User: The target is archaeal elongation factor 1-beta: MAKVGVVYKVYPKQDVDADTLMGKIKSELSPVSISAEDIAFGIKVIKAFFTYDDSEQGSSTMEEKLNGIDGVAQVEVDEESLI

The starting antibody Fv is: VH: EVQLVESGGGLVQPGGSLRLSCAASGFTLKDYEMNWVRQAPGKGLEWVGEIRTIRLKGTTHYAESVKGRFTISRDDSKNSLYLQMNSLKTEDTAVYYCARFLRIVKESDNTEPPSEPWGQGTTVTVSS VL: DIVMTQTPLSLSVTPGQPASISCKSSQSLLDSLGFTYLNWVLQKPGQSPQRLIYEASNRDSGVPDRFSGSGSGTDFTLKISRVEAEDVGVYYCMQYRDLYTFGQGTKLEIK

Here is the predicted structure of the unmutated complex.
Amino acid sequence: MAKVGVVYKVYPKQDVDADTLMGKIKSELSPVSISAEDIAFGIKVIKAFFTYDDSEQGSSTMEEKLNGIDGVAQVEVDEESLI
Amino acid sequence: EVQLVESGGGLVQPGGSLRLSCAASGFTLKDYEMNWVRQAPGKGLEWVGEIRTIRLKGTTHYAESVKGRFTISRDDSKNSLYLQMNSLKTEDTAVYYCARFLRIVKESDNTEPPSEPWGQGTTVTVSS
Amino acid sequence: DIVMTQTPLSLSVTPGQPASISCKSSQSLLDSLGFTYLNWVLQKPGQSPQRLIYEASNRDSGVPDRFSGSGSGTDFTLKISRVEAEDVGVYYCMQYRDLYTFGQGTKLEIK
């Protein structure tokens, strides 16, 4: 059975500490891996890798969950692949 | 059996146009980003461009050497990928491959990754 | 753009002897999640290219264990412990961290 791997970019709201937000995402949603990246002038984006069974509902639901975490400004799907 | 088959190559004069097709079988094209790669006679491989899945809005990216002249499109209902080539130059002479590349190959050491098939290629010759 | 530089560009090897191919990237291919965006691709004479190694060090299905990939960051190596006649062809490294870029290729021949 193939799995779907998805990397999300999660942008913190202004004045939200990226490391604190990463901790919330890690504790609430249990990504396979998660990290922060500098994108410019001390601004960070969070990258989080999740896997799902081959189901569109799982991926769509996670995007909604990420957007619902306090401190999240925007969520993008960065990469998606059957693995 | 996963397979990619290119077609539409031929001889064209500089300034002309060609449209290449890539037919996919054995897998569902809509689930994958797709790529075009070319190889000039006696030369190495050169990436031409990508088209992402519809979930990622079908976004395309191109090598600088072809930007503005080439357009990648997909028709997932026909399981087909296309390369429209305009304003062709002699430097565009090459064998053109379509290929399926994966940016996320596996989650763990115990999973076998999906394949990255290439087509057999179609030859484009641009000469006067 | 990430530039990929291969050395040597041509390699002639006595059967049974080892071969080593180097690939250097102009930028790190290791991301913050721990992915290394480097594949090795072989194009045998008269054939389409095929993936040999993914994520720098993992052999693709059906690839003999005499092939091994190593490296991290910007410096990568493909080794063949004992070259066989079927190994002839052109070997490319390919980065996929920022779009896609191939090295120039290394032609492996048997002498």

Every structure and outcome here comes from computer modelling, not measurement.

Numbering runs sequentially along each chain, with H: and L: marking the antibody's heavy and light chains and target residues unprefixed. What does H:R55→V + H:R103→K do?

Model: H:R55 forms salt bridges with E63 and E80 and a hydrogen bond to S59, while H:R103 pairs with E79. The variant comes out far behind in the prediction, with no reliable placement on the target. Lysine keeps a positive charge and valine does not, so losing H:R55 is the likelier cause.

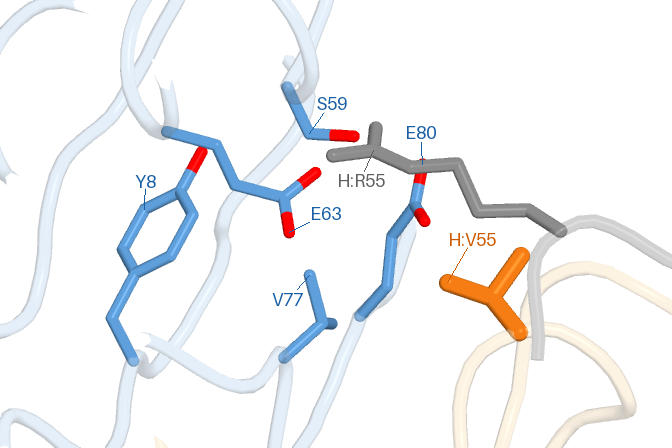
H:R55→V near S59, E63 and E80, with the old side chain gray, the new one orange and target residues blue. Each close-up shows one of several predicted models, with close polar atoms joined by dashes; the text goes by what most predictions agree on, which may be fewer bonds.

User: What about H:I104→N + L:S32→Y?

Model: H:I104 lies against F49, E79, S81 and I83, and L:S32 hydrogen-bonds to S35 and E37. Predicted affinity decreases sharply, and the binding geometry is uncertain. Asparagine may be too polar for that partly hydrophobic patch, and tyrosine too bulky for serine's place.

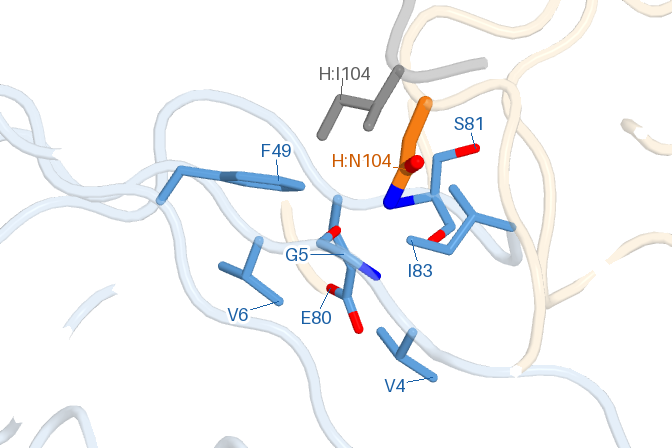
H:I104→N overlaid on the earlier design's pose, near F49, S81 and I83.

User: And H:V105→E + L:F35→L?

Model: H:V105 only grazes I83, while L:F35 rests on F49. This variant is much less likely to bind, by the model, which settles on no clear arrangement. Possible causes are a lost aromatic contact and added negative charge near an acidic surface.

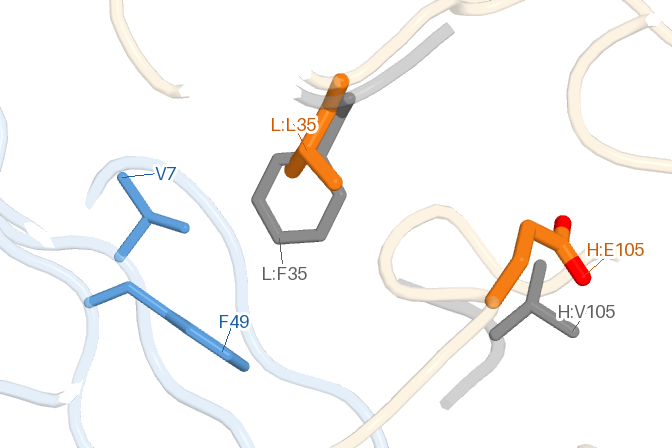
L:F35→L + H:V105→E, shown with V7 and F49.

User: How does H:E107→Q + L:L33→W fare?

Model: H:E107 forms a salt bridge with K3 and touches T51, and L:L33 nestles among V7, S33, I34 and K47. Predicted affinity is lower than for the starting design. The new contacts cannot be trusted, but glutamine gives up the charge pairing, and tryptophan may crowd leucine's site.

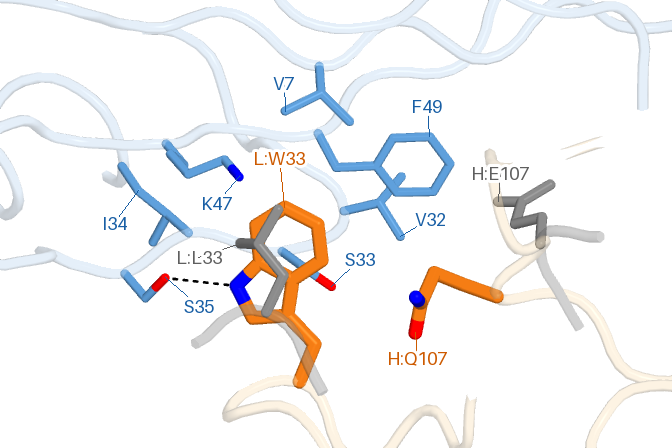
L:L33→W + H:E107→Q, shown with V7, S33, I34 and K47.

User: What happens with H:T53→N + H:I104→L?

Model: H:T53 has no steady contact. H:I104, in CDR-H3, covers the patch around F49 and makes a backbone hydrogen bond to S81. The variant comes out ahead in the prediction and becomes the reference, on which new swaps are built and judged.

H:N53 hydrogen-bonds to the E80 backbone, and H:L104 sits against G5, V7, E79 and S81. Elsewhere, H:D31 loses contact with L82, and L:S32 its backbone bond to S35. The new bond or leucine's different branching may outweigh those losses.

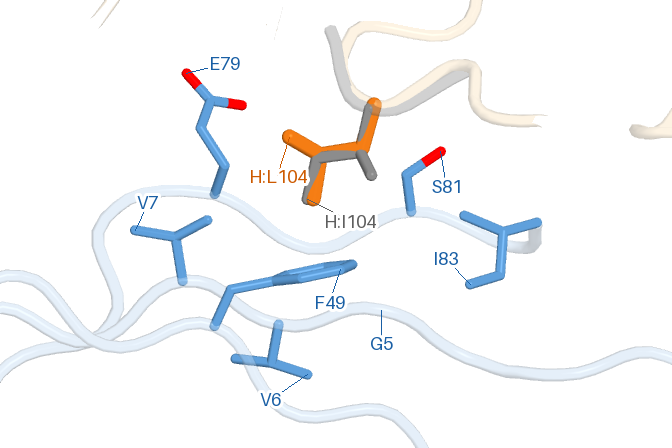
H:I104→L among G5, V7, F49, E79 and S81.

User: From there, what does H:P114→Y + L:F35→V do?

Model: H:P114 touches L82 and I83, and L:F35 meets F49. The pair is predicted to destabilize the complex greatly, leaving no dependable pose. Both variants that shrink L:F35 fare badly, suggesting its ring matters, though replacing proline could also reshape CDR-H3.

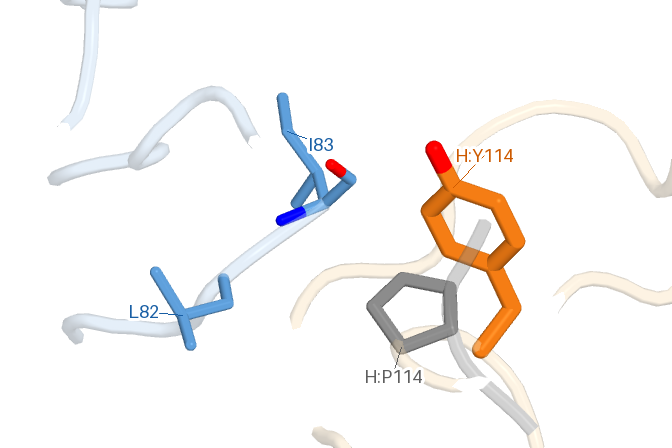
H:P114→Y beside L82 and I83.

User: And H:R52→H + H:L104→G?

Model: H:R52 forms a salt bridge with E79, and H:L104 contacts G5, V7, E79 and S81. Predicted affinity decreases steeply, and the model cannot place the antibody reliably. Histidine is mostly neutral and glycine has no side chain, so both charge pairing and packing probably suffer.

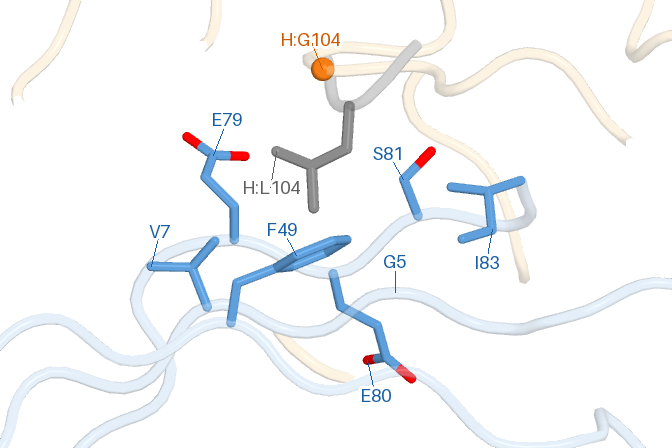
H:L104→G overlaid on the earlier design's pose, near G5, V7, E79 and S81.

User: What about H:L56→Y + H:P114→L?

Model: H:L56 leans on V77, and H:P114 on L82 and I83. The variant comes out far behind the reference in the prediction. Yet H:Y56 touches D78 and hydrogen-bonds to the D78 and E79 backbones, H:L114 keeps proline's partners, and L:S32 regains its bond to S35. The contacts do not explain the result. Lost loop rigidity or the cost of burying a hydroxyl might contribute.

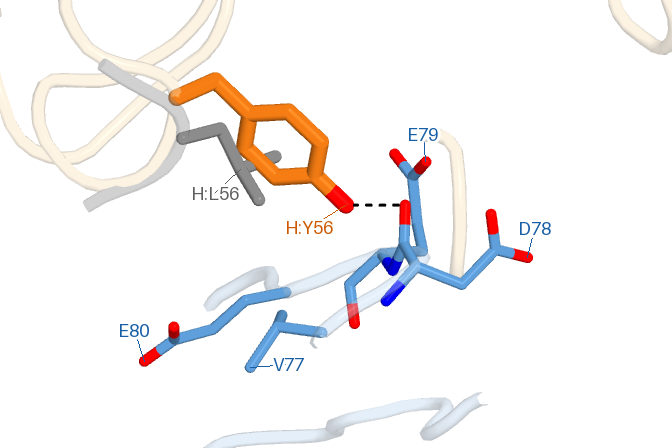
H:L56→Y alongside V77, D78, E79 and E80.

User: How does H:L104→K + L:S32→Q compare?

Model: H:L104 occupies the patch by G5 and V7, and L:S32 hydrogen-bonds to E37. By the model, this variant is far less likely to bind, and its pose is unresolved. Even with E79 nearby, lysine's charge may be costly to bury, and glutamine may be too long for serine's site.

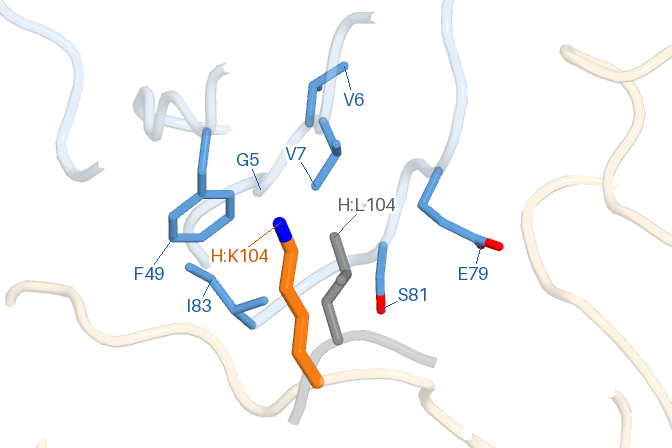
H:L104→K overlaid on the earlier design's pose, near V7, F49 and E79.

User: What does H:D31→K + H:L56→F give?

Model: H:D31 has no steady partner in the reference, and H:L56 touches V77. Predicted affinity increases, and both swaps enter the reference.

H:K31 forms a salt bridge with D54, and H:F56 spreads across V77, E79 and E80. H:R55 recovers its links to S59 and E63, and H:L104 gains a backbone bond to S81 but leaves G5, while H:N53 loses its bond to E80. Better charge matching, broader packing or both could be responsible.

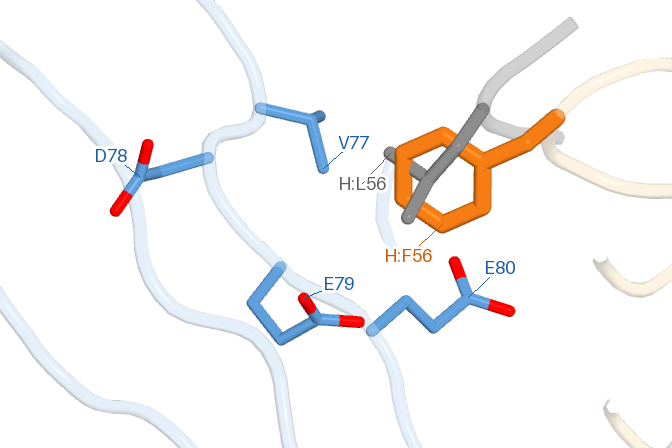
H:L56→F alongside V77, D78, E79 and E80.

User: And H:Y32→F + H:N53→R?

Model: H:Y32 rests on L82, and H:N53 now just brushes E80. The variant comes out behind in the prediction. H:F32 keeps the L82 contact and H:R53 gains a salt bridge with E80, but H:D109 loses one with K3. The cause is unclear, though with H:R55 already engaging E80, another arginine may add little.

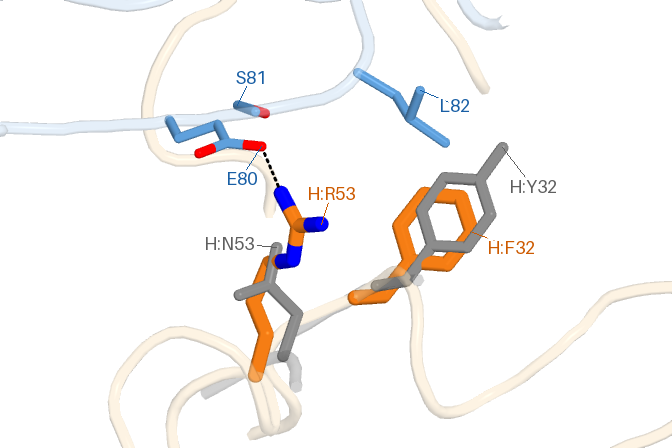
H:N53→R + H:Y32→F near E80, S81 and L82.

User: What about H:R103→S + H:S108→D?

Model: H:R103 lies against E79 in a salt bridge, while H:S108 hardly reaches K3 and I83. These swaps are predicted to destabilize the complex. H:S103 makes only a hydrogen bond to E79, and H:D108 pairs with K3. That new bridge probably does not repay the charge and packing lost at E79.

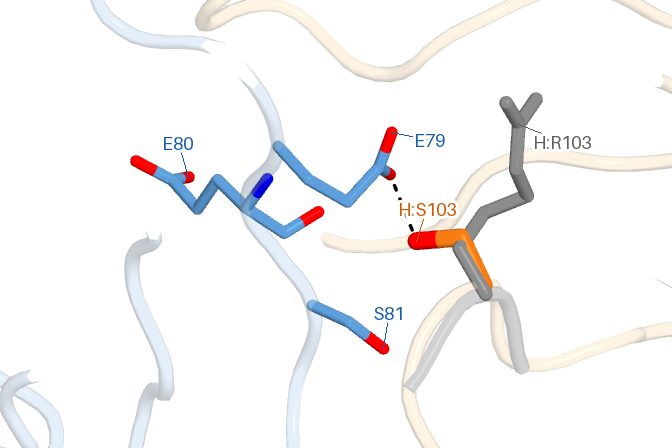
H:R103→S near E79, E80 and S81.

User: How does H:K31→L + H:L104→F fare?

Model: H:K31 pairs with D54, and H:L104 contacts V7, F49, E79 and S81. Predicted affinity is lower than the reference's. H:L31 trades the salt bridge for contact with L82, H:F104 additionally reaches G5, E80 and I83, and H:F56 loses V77. The missing charge or crowding by the larger ring may outweigh the extra contacts.

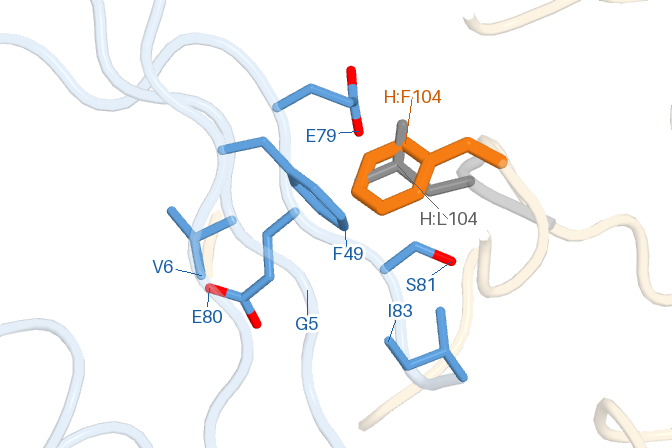
H:L104→F among G5, F49, E79, S81 and I83.

User: What happens with H:Y32→L + H:R103→K?

Model: H:Y32 touches L82, and H:R103 pairs with E79. The swaps are predicted to stabilize the complex, making this the new reference.

H:L32 still meets L82, while H:K103 keeps the E79 bridge and adds a backbone bond to S81. H:L104 loses its own S81 bond but regains G5, and H:N53 bonds to E80. Less favorably, H:E33 sits near the like-charged E79 and H:D109 loses K3. The smaller side chains may let the loops settle better. The result also supports H:R55→V as the main problem in the first variant, which shares H:R103→K.

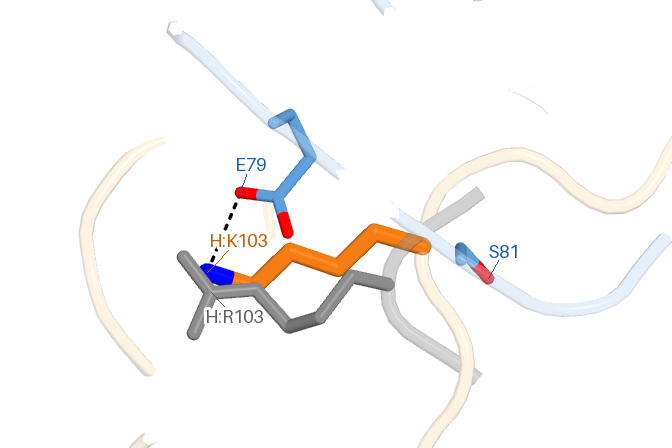
H:R103→K beside E79 and S81.

User: And H:R55→I + H:L102→I?

Model: H:R55 bridges E63 and E80, bonds to S59 and touches V77, while H:L102 lies on L82. Predicted affinity is far lower. H:I55 merely rests against E56 and S59, and H:I102 keeps L82. Elsewhere, backbone bonds to D78 and S81 return, but some packing is lost and H:K106 approaches the like-charged K3. As with valine at H:55, the missing salt bridges are the likeliest cause.

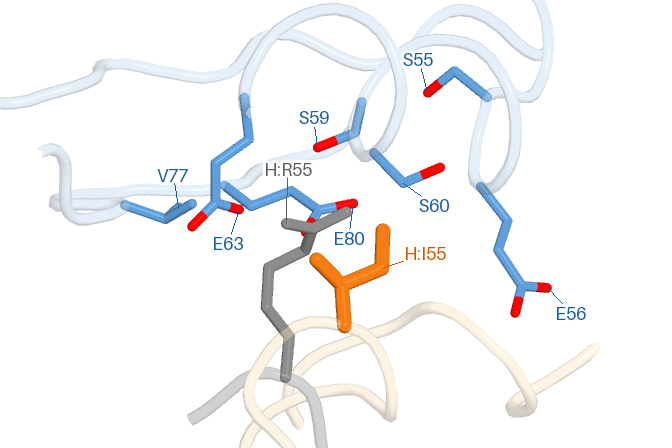
H:R55→I near E56, S59, E63 and E80.

User: What does H:L32→V + H:L102→Y do?

Model: Both leucines contact L82. The variant is less likely to bind than the reference, by the model. Both replacements still reach L82, but H:N53 loses its bond to E80, and H:K103 loses its E79 bridge and S81 bond. Changing the shapes around L82 may pull these polar contacts out of alignment.

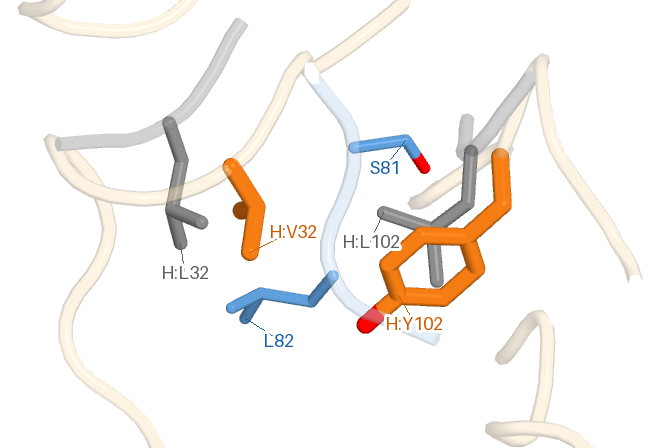
H:L102→Y + H:L32→V beside S81 and L82.

User: Which design is best overall?

Model: The reference carrying H:D31→K + H:Y32→L + H:T53→N + H:L56→F + H:R103→K + H:I104→L comes out far ahead of the start in the prediction, with a confidently modelled interface.

Its sequence is: VH: EVQLVESGGGLVQPGGSLRLSCAASGFTLKKLEMNWVRQAPGKGLEWVGEIRNIRFKGTTHYAESVKGRFTISRDDSKNSLYLQMNSLKTEDTAVYYCARFLKLVKESDNTEPPSEPWGQGTTVTVSS VL: DIVMTQTPLSLSVTPGQPASISCKSSQSLLDSLGFTYLNWVLQKPGQSPQRLIYEASNRDSGVPDRFSGSGSGTDFTLKISRVEAEDVGVYYCMQYRDLYTFGQGTKLEIK

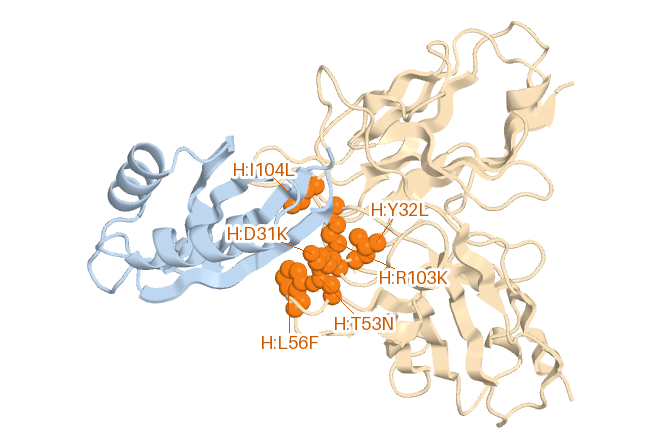
The whole final complex, with the target pale blue, the binder pale orange and side chains that differ from the start as orange spheres.

User: What does this target want from a binder?

Model: All swaps come in pairs, so preferences at single positions are inferences. The predictions favor positive charges facing the target's acids: arginine at H:55 for E63 and E80, H:R52 and H:K103 for E79, and lysine at H:31, which pairs with E56 in the final model and D54 earlier. Neutral H:N53 adds a hydrogen bond to E80.

They also favor hydrophobic side chains of fitting size: leucine at H:104 over G5, V7 and F49, phenylalanine at H:56 along V77 to E80, and H:L32, H:L102 and H:P114 around L82. The light chain stays unchanged, with small, polar L:S32 at S35 and E37, L:L33 by V7 and I34, and aromatic L:F35 on F49.

The predictions argue against removing the charges at H:52, H:55 or H:103, putting glycine or a polar or charged residue at H:104, replacing H:P114, shrinking L:F35, and enlarging L:S32 or L:L33. Extra contacts alone are a poor guide, since several variants gain them and still have lower predicted affinity.